# Nanobody variants against a DUF402 protein

The target was a DUF402 domain-containing protein, possibly just one domain of it. Its site combined loops rich in aromatic side chains with neighbouring strands and an acidic stretch of helix.

Target sequence: MRQRLIDRAKRALIRRLRTRYEMIQPIPTQGMFNFRCHENCVQYVRDRPGERLGIVETIYVDGDFPILHYLVHDLAAGTYREVTLGWLAPQHEYYLIRPVHPSDFDRIHAEFSRARADWAEEFVGWFGRAVLRIKPEDVL

Starting nanobody: QLQLVESGGGLVQAGGSMRLSCAASGSVGYYMDGWHRQAPGKQRELVAAIWSSRTGYDDSVKGRFTISRDNTKNTVYLQMNSLKVEDTAVYYCARYVADGGWKEYWGQGTQVTVSS

Predicted complex (target, then binder):
């Protein structure tokens, strides 16, 4: 029961992405072993104060797995930089969700966790969360 | 608590082949497995990665190395063919698990030495 509810939530989320969100192609820019995309993006932006850079929330799809994932937004070029996955980036469908406000950069892990929880809550009801103990990371 | 154990390293002649294994003690949810290597005096580098049914390779090993996964044995493999002296390094497997962020798990490493 628990695993089937998780799988249904993932499929519903992927369907939402494919029908309502813009698919984008990030430019592979660097690879980071830690895969902490939100922290990697903040560090990348801080290291380049002379560039016009932002951060965007995306979800990429790998098979049956939606994954919350942050990219650097090159505001001058209108492109997106993959600063975590590097040369692996072309293997994933990325869906653009929203910008991450610069006021959240100092608390980027909390913002990432909030976004993940919000997505999971939309697709997993009270019973799944409270009784079946389905966590946000079980979904995305 | 997730443990990764590498095996299969050793000495091999240039042009030879070797298969590395990485046995994991458990796995749940979404994760990526990678093989990294570190040669003396160099930084550790990711050479191959696998998640779901997808793979990716560093240019230096494309066409020679193949990463694969046996989910029934919870084991990740690196088949290394046409080995070069430059492939000499300590090889590490790593698993990155999506769990409130990303958790990294590393094996202890296995030495691969390619002799001319």
């Amino acid at each position: 029961m628990r695993q089937r509810l998780i799988d249904r939530a993932k499929r519903a989320l992927i369907r939402r992405l494919r029908t309502r969100y813009e698919m984008i192609q990030p430019i592979p820019t660097q690879g980071m072993f830690n895969f902490r995309c939100h922290e990697n993006c903040v560090q990348y932006v801080r290291d380049r104060p002379g560039e016009r850079l932002g951060i965007v929330e995306t979800i990429y799809v790998d098979g049956d797995f939606p994954i919350l994932h942050y990219l650097v937004h090159d505001l001058a070029a209108g492109t997106y930089r993959e600063v975590t996955l590097g040369w692996l980036a072309p293997q994933h469908e990325y869906y653009l969700i929203r910008p991450v406000h610069p006021s959240d950069f100092d608390r980027i892990h909390a913002e990432f966790s909030r976004a993940r929880a919000d997505w999971a809550e939309e697709f997993v009801g009270w019973f799944g969360r409270a009784v079946l103990r389905i966590k946000p990371e079980d979904v995305l | 608590q997730l443990q990764l154990v590498e095996s299969g390293g050793g000495l091999v002649q240039a042009g030879g082949s070797m298969r590395l294994s990485c046995a994991a003690s458990g796995s749940v949810g979404y994760y990526m497995d990678g093989w990294h290597r570190q040669a003396p005096g160099k930084q550790r580098e990711l050479v191959a990665a696998i998640w779901s049914s997808r793979t990716g390779y560093d240019d230096s090993v494309k066409g020679r190395f193949t990463i694969s996964r046996d989910n029934t044995k919870n084991t990740v493999y690196l088949q290394m063919n046409s080995l070069k002296v430059e492939d000499t390094a300590v090889y590490y497997c790593a698993r990155y698990v999506a769990d409130g962020g990303w958790k990294e798990y590393w094996g202890q490493g296995t030495q691969v030495t390619v002799s001319s």

Numbering is sequential along each chain, with no antibody scheme, and every swap was in the binder. All structures and binding effects here are a model's predictions, presumably reasonable but never measured.

## 1. Position 96

This mutant had serine in place of Tyr96, a CDR3 residue that lay against target Phe35 and hydrogen-bonded to the backbone of target Phe33. For predicted binding, the swap was highly beneficial, and the mutant became the parent sequence.

Ser96 touched both phenylalanines, binder Tyr30 reached target Phe35, and binder Met32 gained target Phe33 and Asn34. Removing the bulky ring probably let this loop settle closer.

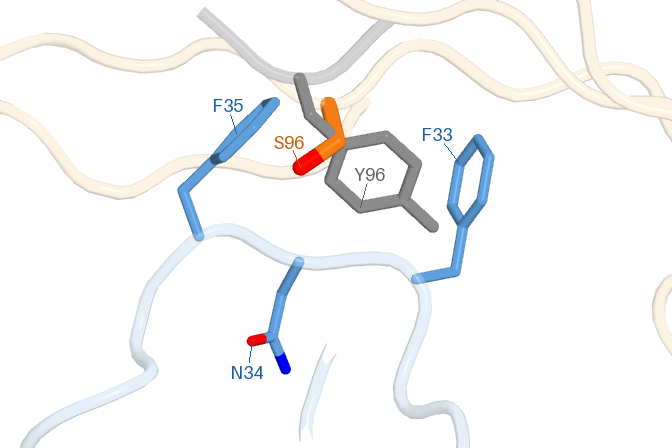
Serine in place of Tyr96 beside target Phe33, Asn34 and Phe35, with the old side chain gray, the new one orange and target residues blue. In every panel, a dashed line is a polar contact in that particular model; some don't hold up in repeat predictions, and the text doesn't count them.

## 2. Positions 32 and 52

Phenylalanine in place of Met32 (CDR1) came with tyrosine in place of Ser52 (CDR2). The methionine had contacted target Phe33, Asn34 and Phe35, while the serine grazed target Asp62. With both swaps, the complex was predicted to be much less stable, so the parent stayed.

Phe32 kept those contacts and added target Leu88, and Tyr52 met target Gly63 and Phe65. The contacts do not explain the decline, and neither swap can be singled out.

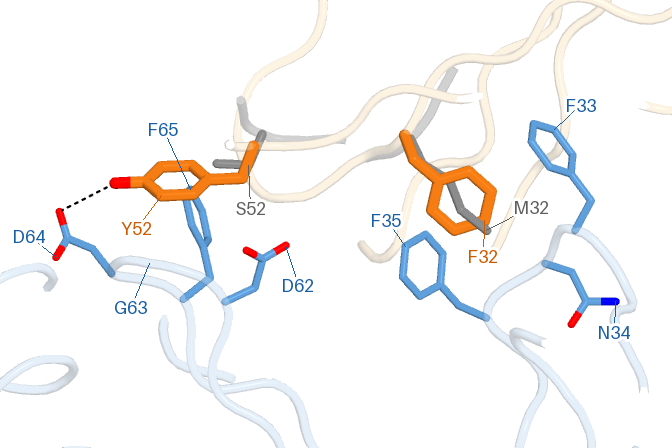
Phenylalanine in place of Met32 and tyrosine in place of Ser52, near target Phe33, Phe35, Asp62 and Phe65.

## 3. Positions 99 and 102

CDR3 received arginine in place of Asp99 and glycine in place of Trp102. The aspartate had brushed target Arg116 and Glu137; the tryptophan had rested against target Phe35, Arg36, His38, His109, Phe112 and Arg116. Modelled binding improved, and both swaps were carried forward.

Arg99 formed salt bridges with target Glu137 and Asp138, and the backbone of binder Gly100 hydrogen-bonded to that glutamate. Gly102 retained only a backbone hydrogen bond to target Arg36. A positive charge plausibly suited the acidic helix, although neither swap was tested alone.

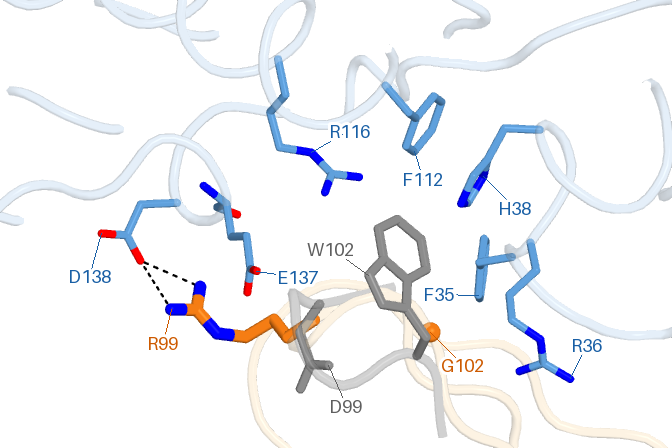
Arginine in place of Asp99 and glycine in place of Trp102, with target Arg36, Arg116, Glu137 and Asp138.

## 4. Positions 30 and 101

Next came tryptophan in place of Tyr30 (CDR1) and glutamate in place of Gly101 (CDR3). The tyrosine had hydrogen-bonded to target Asp62 amid target Phe35, Phe65 and Ile67; the glycine had skimmed target Arg36 and Glu137. For computed binding, the pair was strongly detrimental and was dropped.

Trp30 held only target Phe65 and Ile67, Glu101 made little contact, and binder Arg99 lost its bridge to target Asp138. Either the missing hydroxyl or a new acid near the acidic helix could have contributed.

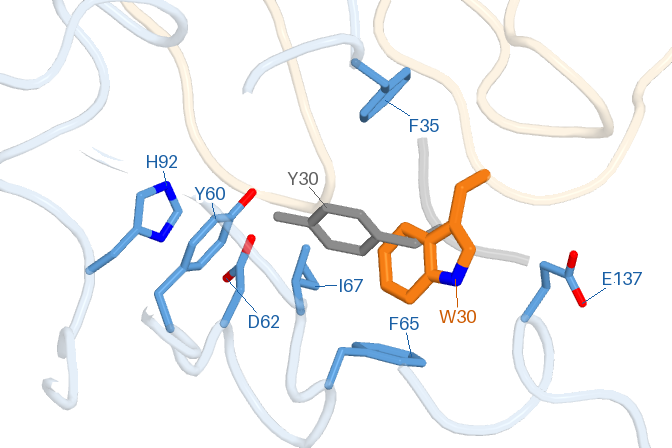
Tryptophan in place of Tyr30, among target Phe35, Asp62, Phe65 and Ile67.

## 5. Position 104

Tyrosine in place of Glu104 changed a CDR3 residue that touched target Asn34 and formed a salt bridge with target Arg36. The modelled complex was far less stable, and the parent was retained.

Tyr104 lay along target Phe33 to Phe35, but the pose shifted and binder Tyr30 lost target Phe35 and Asp62. The salt bridge had probably helped hold the nanobody in register.

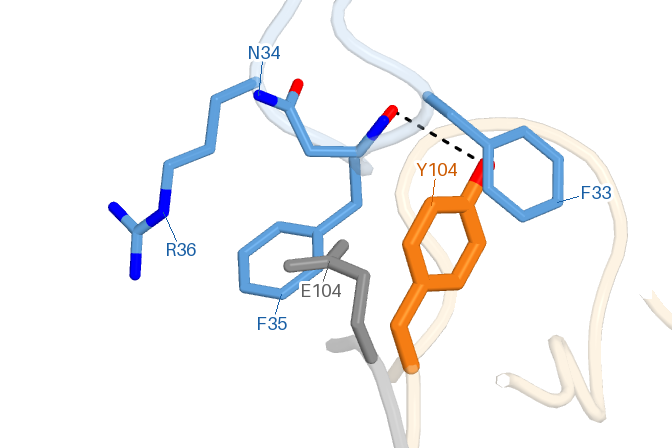
Tyrosine in place of Glu104, beside target Phe33 through Arg36.

## 6. Position 30

This mutant put lysine in place of Tyr30, whose partners were target Phe35, Asp62, Phe65 and Ile67. Predicted binding worsened, so tyrosine stayed.

Of those partners, Lys30 kept only Ile67, and it hydrogen-bonded to the backbone of target Glu137. A flexible, charged chain apparently could not replace a ring that offered both packing and a hydroxyl.

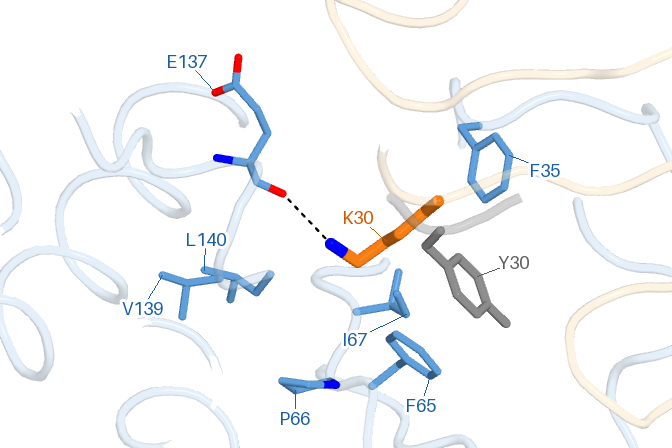
Lysine in place of Tyr30, with target Phe35, Phe65, Ile67 and Glu137.

## 7. Positions 34 and 96

Aspartate was introduced in place of both Gly34 (CDR1) and Ser96. The glycine had lightly touched target Phe33, and the serine sat against target Phe33 and Phe35. For binding, the pair was predicted to be severely detrimental, and it was not kept.

The nanobody could not be placed reliably, leaving no contacts to interpret. Burying carboxylates against phenylalanines is generally costly, which may be the explanation.

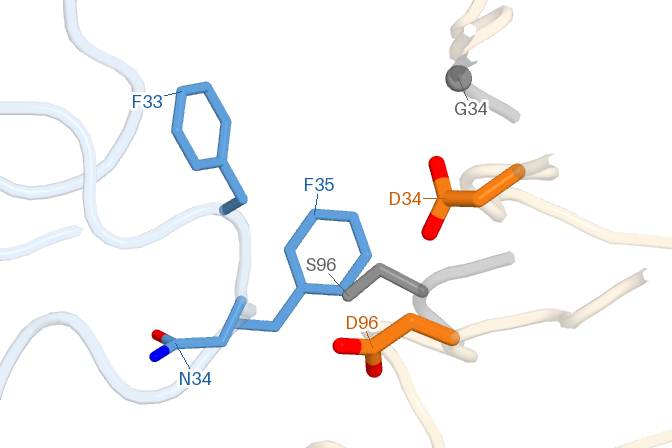
Aspartate in place of Gly34 and Ser96, near target Phe33, Asn34 and Phe35.

## 8. Position 51

Leucine in place of Trp51 altered a CDR2 residue that hydrogen-bonded to target Asp62 and leaned on target Leu88. The complex was computed to be more stable, and this became the parent sequence.

Leu51 still touched target Leu88, though binder Leu46 no longer did. New hydrogen bonds joined binder Tyr30 to target Tyr60 and binder Arg54 to the target Leu88 backbone, while binder Asp58 reached target Trp87. The smaller hydrophobe seemingly gave its neighbours room to engage.

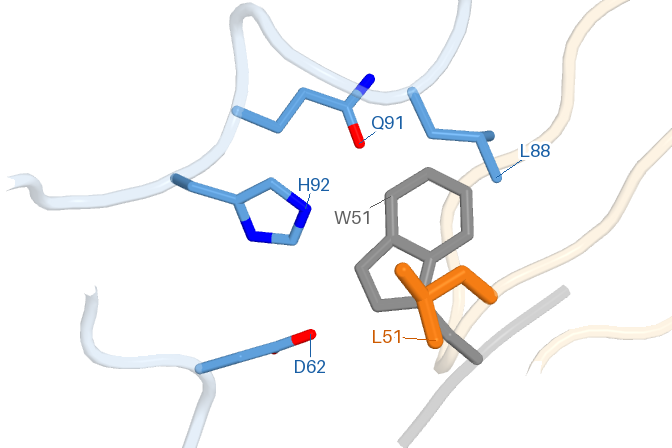
Leucine in place of Trp51, with target Asp62, Leu88, Gln91 and His92.

## 9. Positions 30 and 104

Here arginine stood in place of both Tyr30 and Glu104. The tyrosine had hydrogen-bonded to target Tyr60 and Asp62, and the glutamate had paired with target Arg36. Expected binding worsened sharply, leaving the parent unchanged.

Arg30 found no lasting partner, while Arg104 bonded to the backbone of the target's Met32 and Phe33. Lost ring packing and a reversed charge near target Arg36 were both plausible causes.

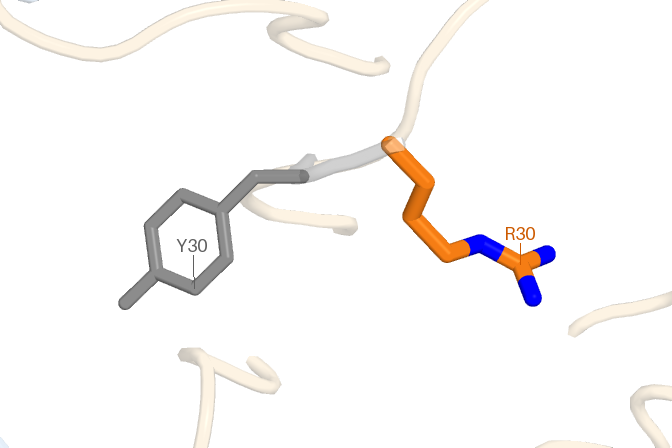
Arginine in place of Tyr30, with the old binder overlaid on the new pose and no target residue near enough to draw.

## 10. Position 54

CDR2 took valine in place of Arg54, which had formed a salt bridge with target Asp62 and hydrogen bonds to target His92 and the target Leu88 backbone. For predicted binding, the swap was about neutral, and arginine stayed.

Val54 nestled against target Gln91 and His92, while binder Met32 gained target Leu85 and binder Ala49 gained target Trp87. New packing may have offset the lost polar bonds.

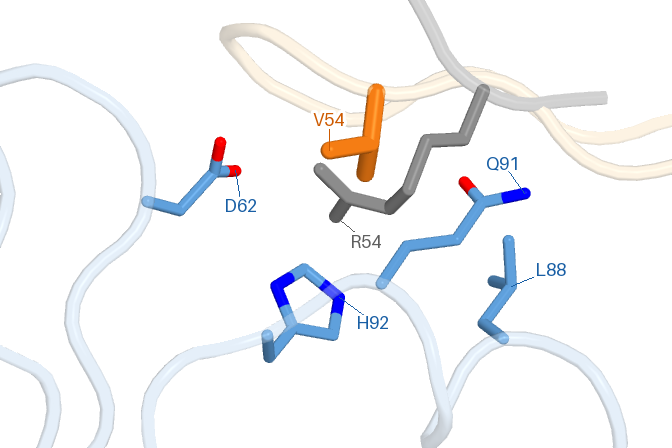
Valine in place of Arg54, with target Asp62, Leu88, Gln91 and His92.

## 11. Position 96

Threonine in place of Ser96 added a methyl group beside target Phe33 and Phe35. The predicted complex was less stable, so serine remained.

Thr96 touched both rings, but binder Met32 and Glu104 lost target Asn34. Even this little extra bulk probably held the loop away.

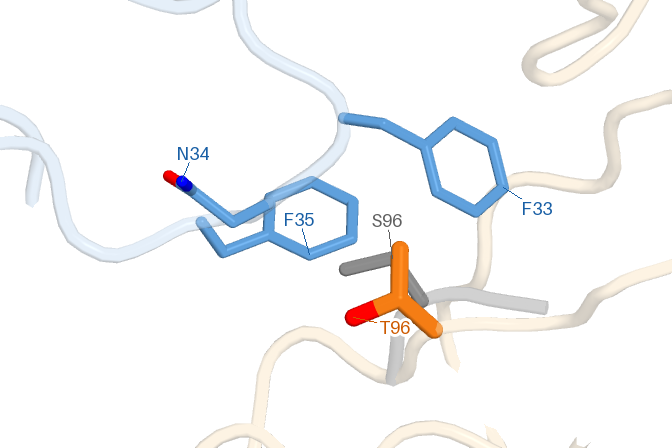
Threonine in place of Ser96, beside target Phe33, Asn34 and Phe35.

## 12. Position 96

Asparagine in place of Ser96 offered the same two target phenylalanines an amide. Computed binding worsened greatly, and the swap was discarded.

Asn96 reached only target Phe35; binder His36 lost target Phe33, and binder Met32 lost target Asn34. Together with tyrosine and threonine, this suggested a space too tight for anything much beyond serine.

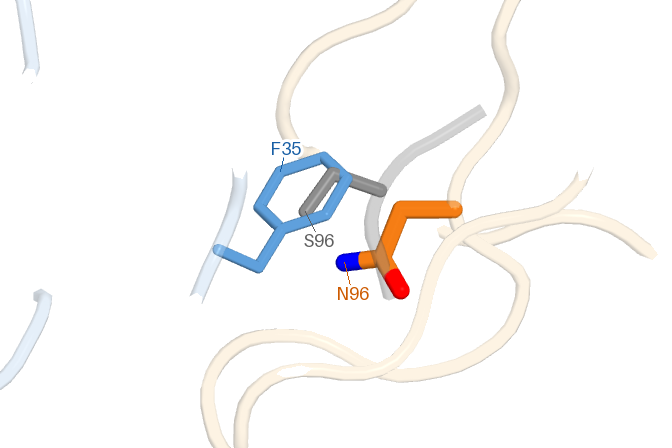
Asparagine in place of Ser96 near target Phe35, with the old binder overlaid on the new pose.

## 13. Position 103

This mutant had arginine in place of Lys103, a CDR3 residue in glancing contact with target Arg36. For modelled binding, the swap was essentially neutral, and the parent stood.

Arg103 was just as peripheral and carried the same charge, which presumably explains why little changed.

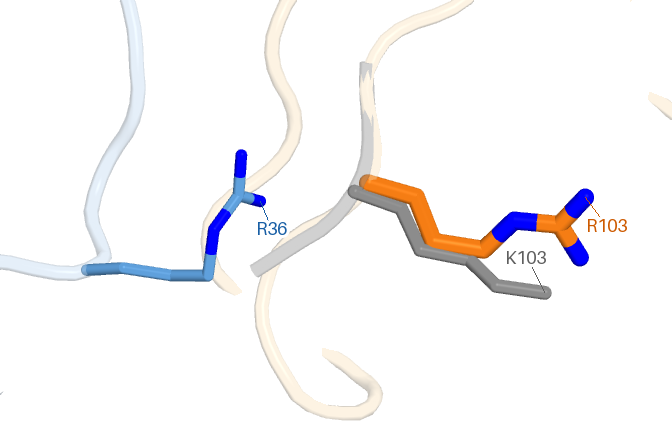
Arginine in place of Lys103, near target Arg36.

## 14. Position 33

CDR1 received tryptophan in place of Asp33, which had only grazed target Phe33. The complex was expected to be less stable, so aspartate was kept.

Trp33 made no more contact than before, while binder Asp58 lost target Trp87 and binder Glu104 lost target Asn34. The large ring may have disturbed the fit indirectly.

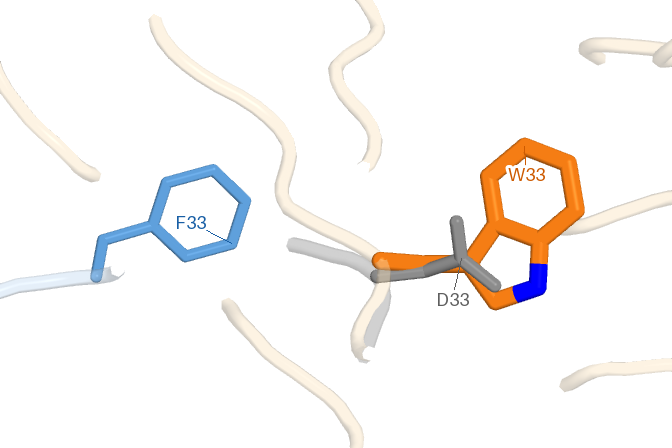
Tryptophan in place of binder Asp33, near target Phe33.

## 15. Positions 52 and 102

Lysine in place of Ser52 accompanied glutamate in place of Gly102. The serine had hydrogen-bonded to target Asp62, and the glycine backbone to target Arg36. Predicted binding roughly held, and neither swap was adopted.

Lys52 only brushed target Asp62 and Phe65. Glu102 kept the backbone bond, touched target Phe35 and paired with target Arg116, but binder Arg99 lost target Asp138 and approached the like-charged target Lys10. Gains and losses may have cancelled.

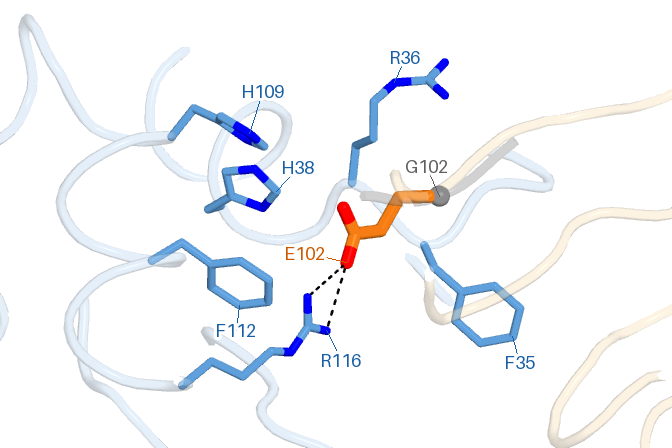
Glutamate in place of Gly102, with target Phe35, Arg36 and Arg116.

## What this target wanted from a binder

The best design was mutant 8, predicted to bind far better than the start and with a confidently modelled interface. It carried leucine in place of Trp51, serine in place of Tyr96, arginine in place of Asp99 and glycine in place of Trp102.

Final sequence: QLQLVESGGGLVQAGGSMRLSCAASGSVGYYMDGWHRQAPGKQRELVAAILSSRTGYDDSVKGRFTISRDNTKNTVYLQMNSLKVEDTAVYYCARSVARGGGKEYWGQGTQVTVSS

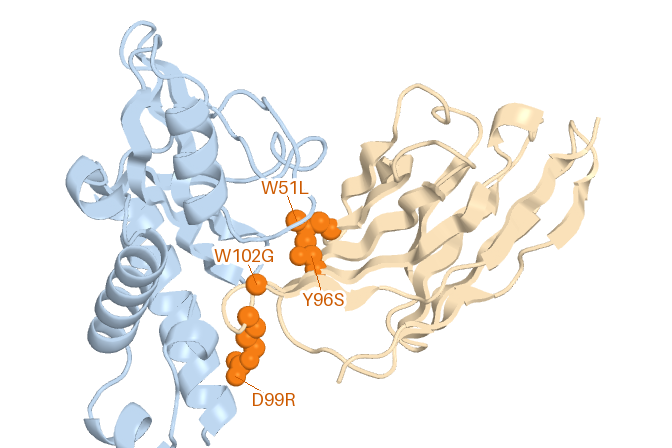
The final complex, with the target pale blue, the binder pale orange and side chains that differ from the start as orange spheres.

The predictions favored a close fit around target Phe33 and Phe35, with a small serine at binder position 96 and methionine at 32. They favored tyrosine at binder position 30, its ring among hydrophobic residues and its hydroxyl available to target Tyr60 and Asp62, and a modest hydrophobe at binder position 51 against target Leu88. The preferred charges were complementary: binder Glu104 faced target Arg36, and binder Arg99, introduced only together with Gly102, faced the acidic helix. Binder positions 54 and 103 tolerated the swaps tried, as did 52 and 102 when changed together to lysine and glutamate.

The predictions argued against enlarging binder position 96, replacing Tyr30 or Glu104, and putting tryptophan at 33. They also disfavored paired acids at binder positions 34 and 96, and paired aromatics at 32 and 52.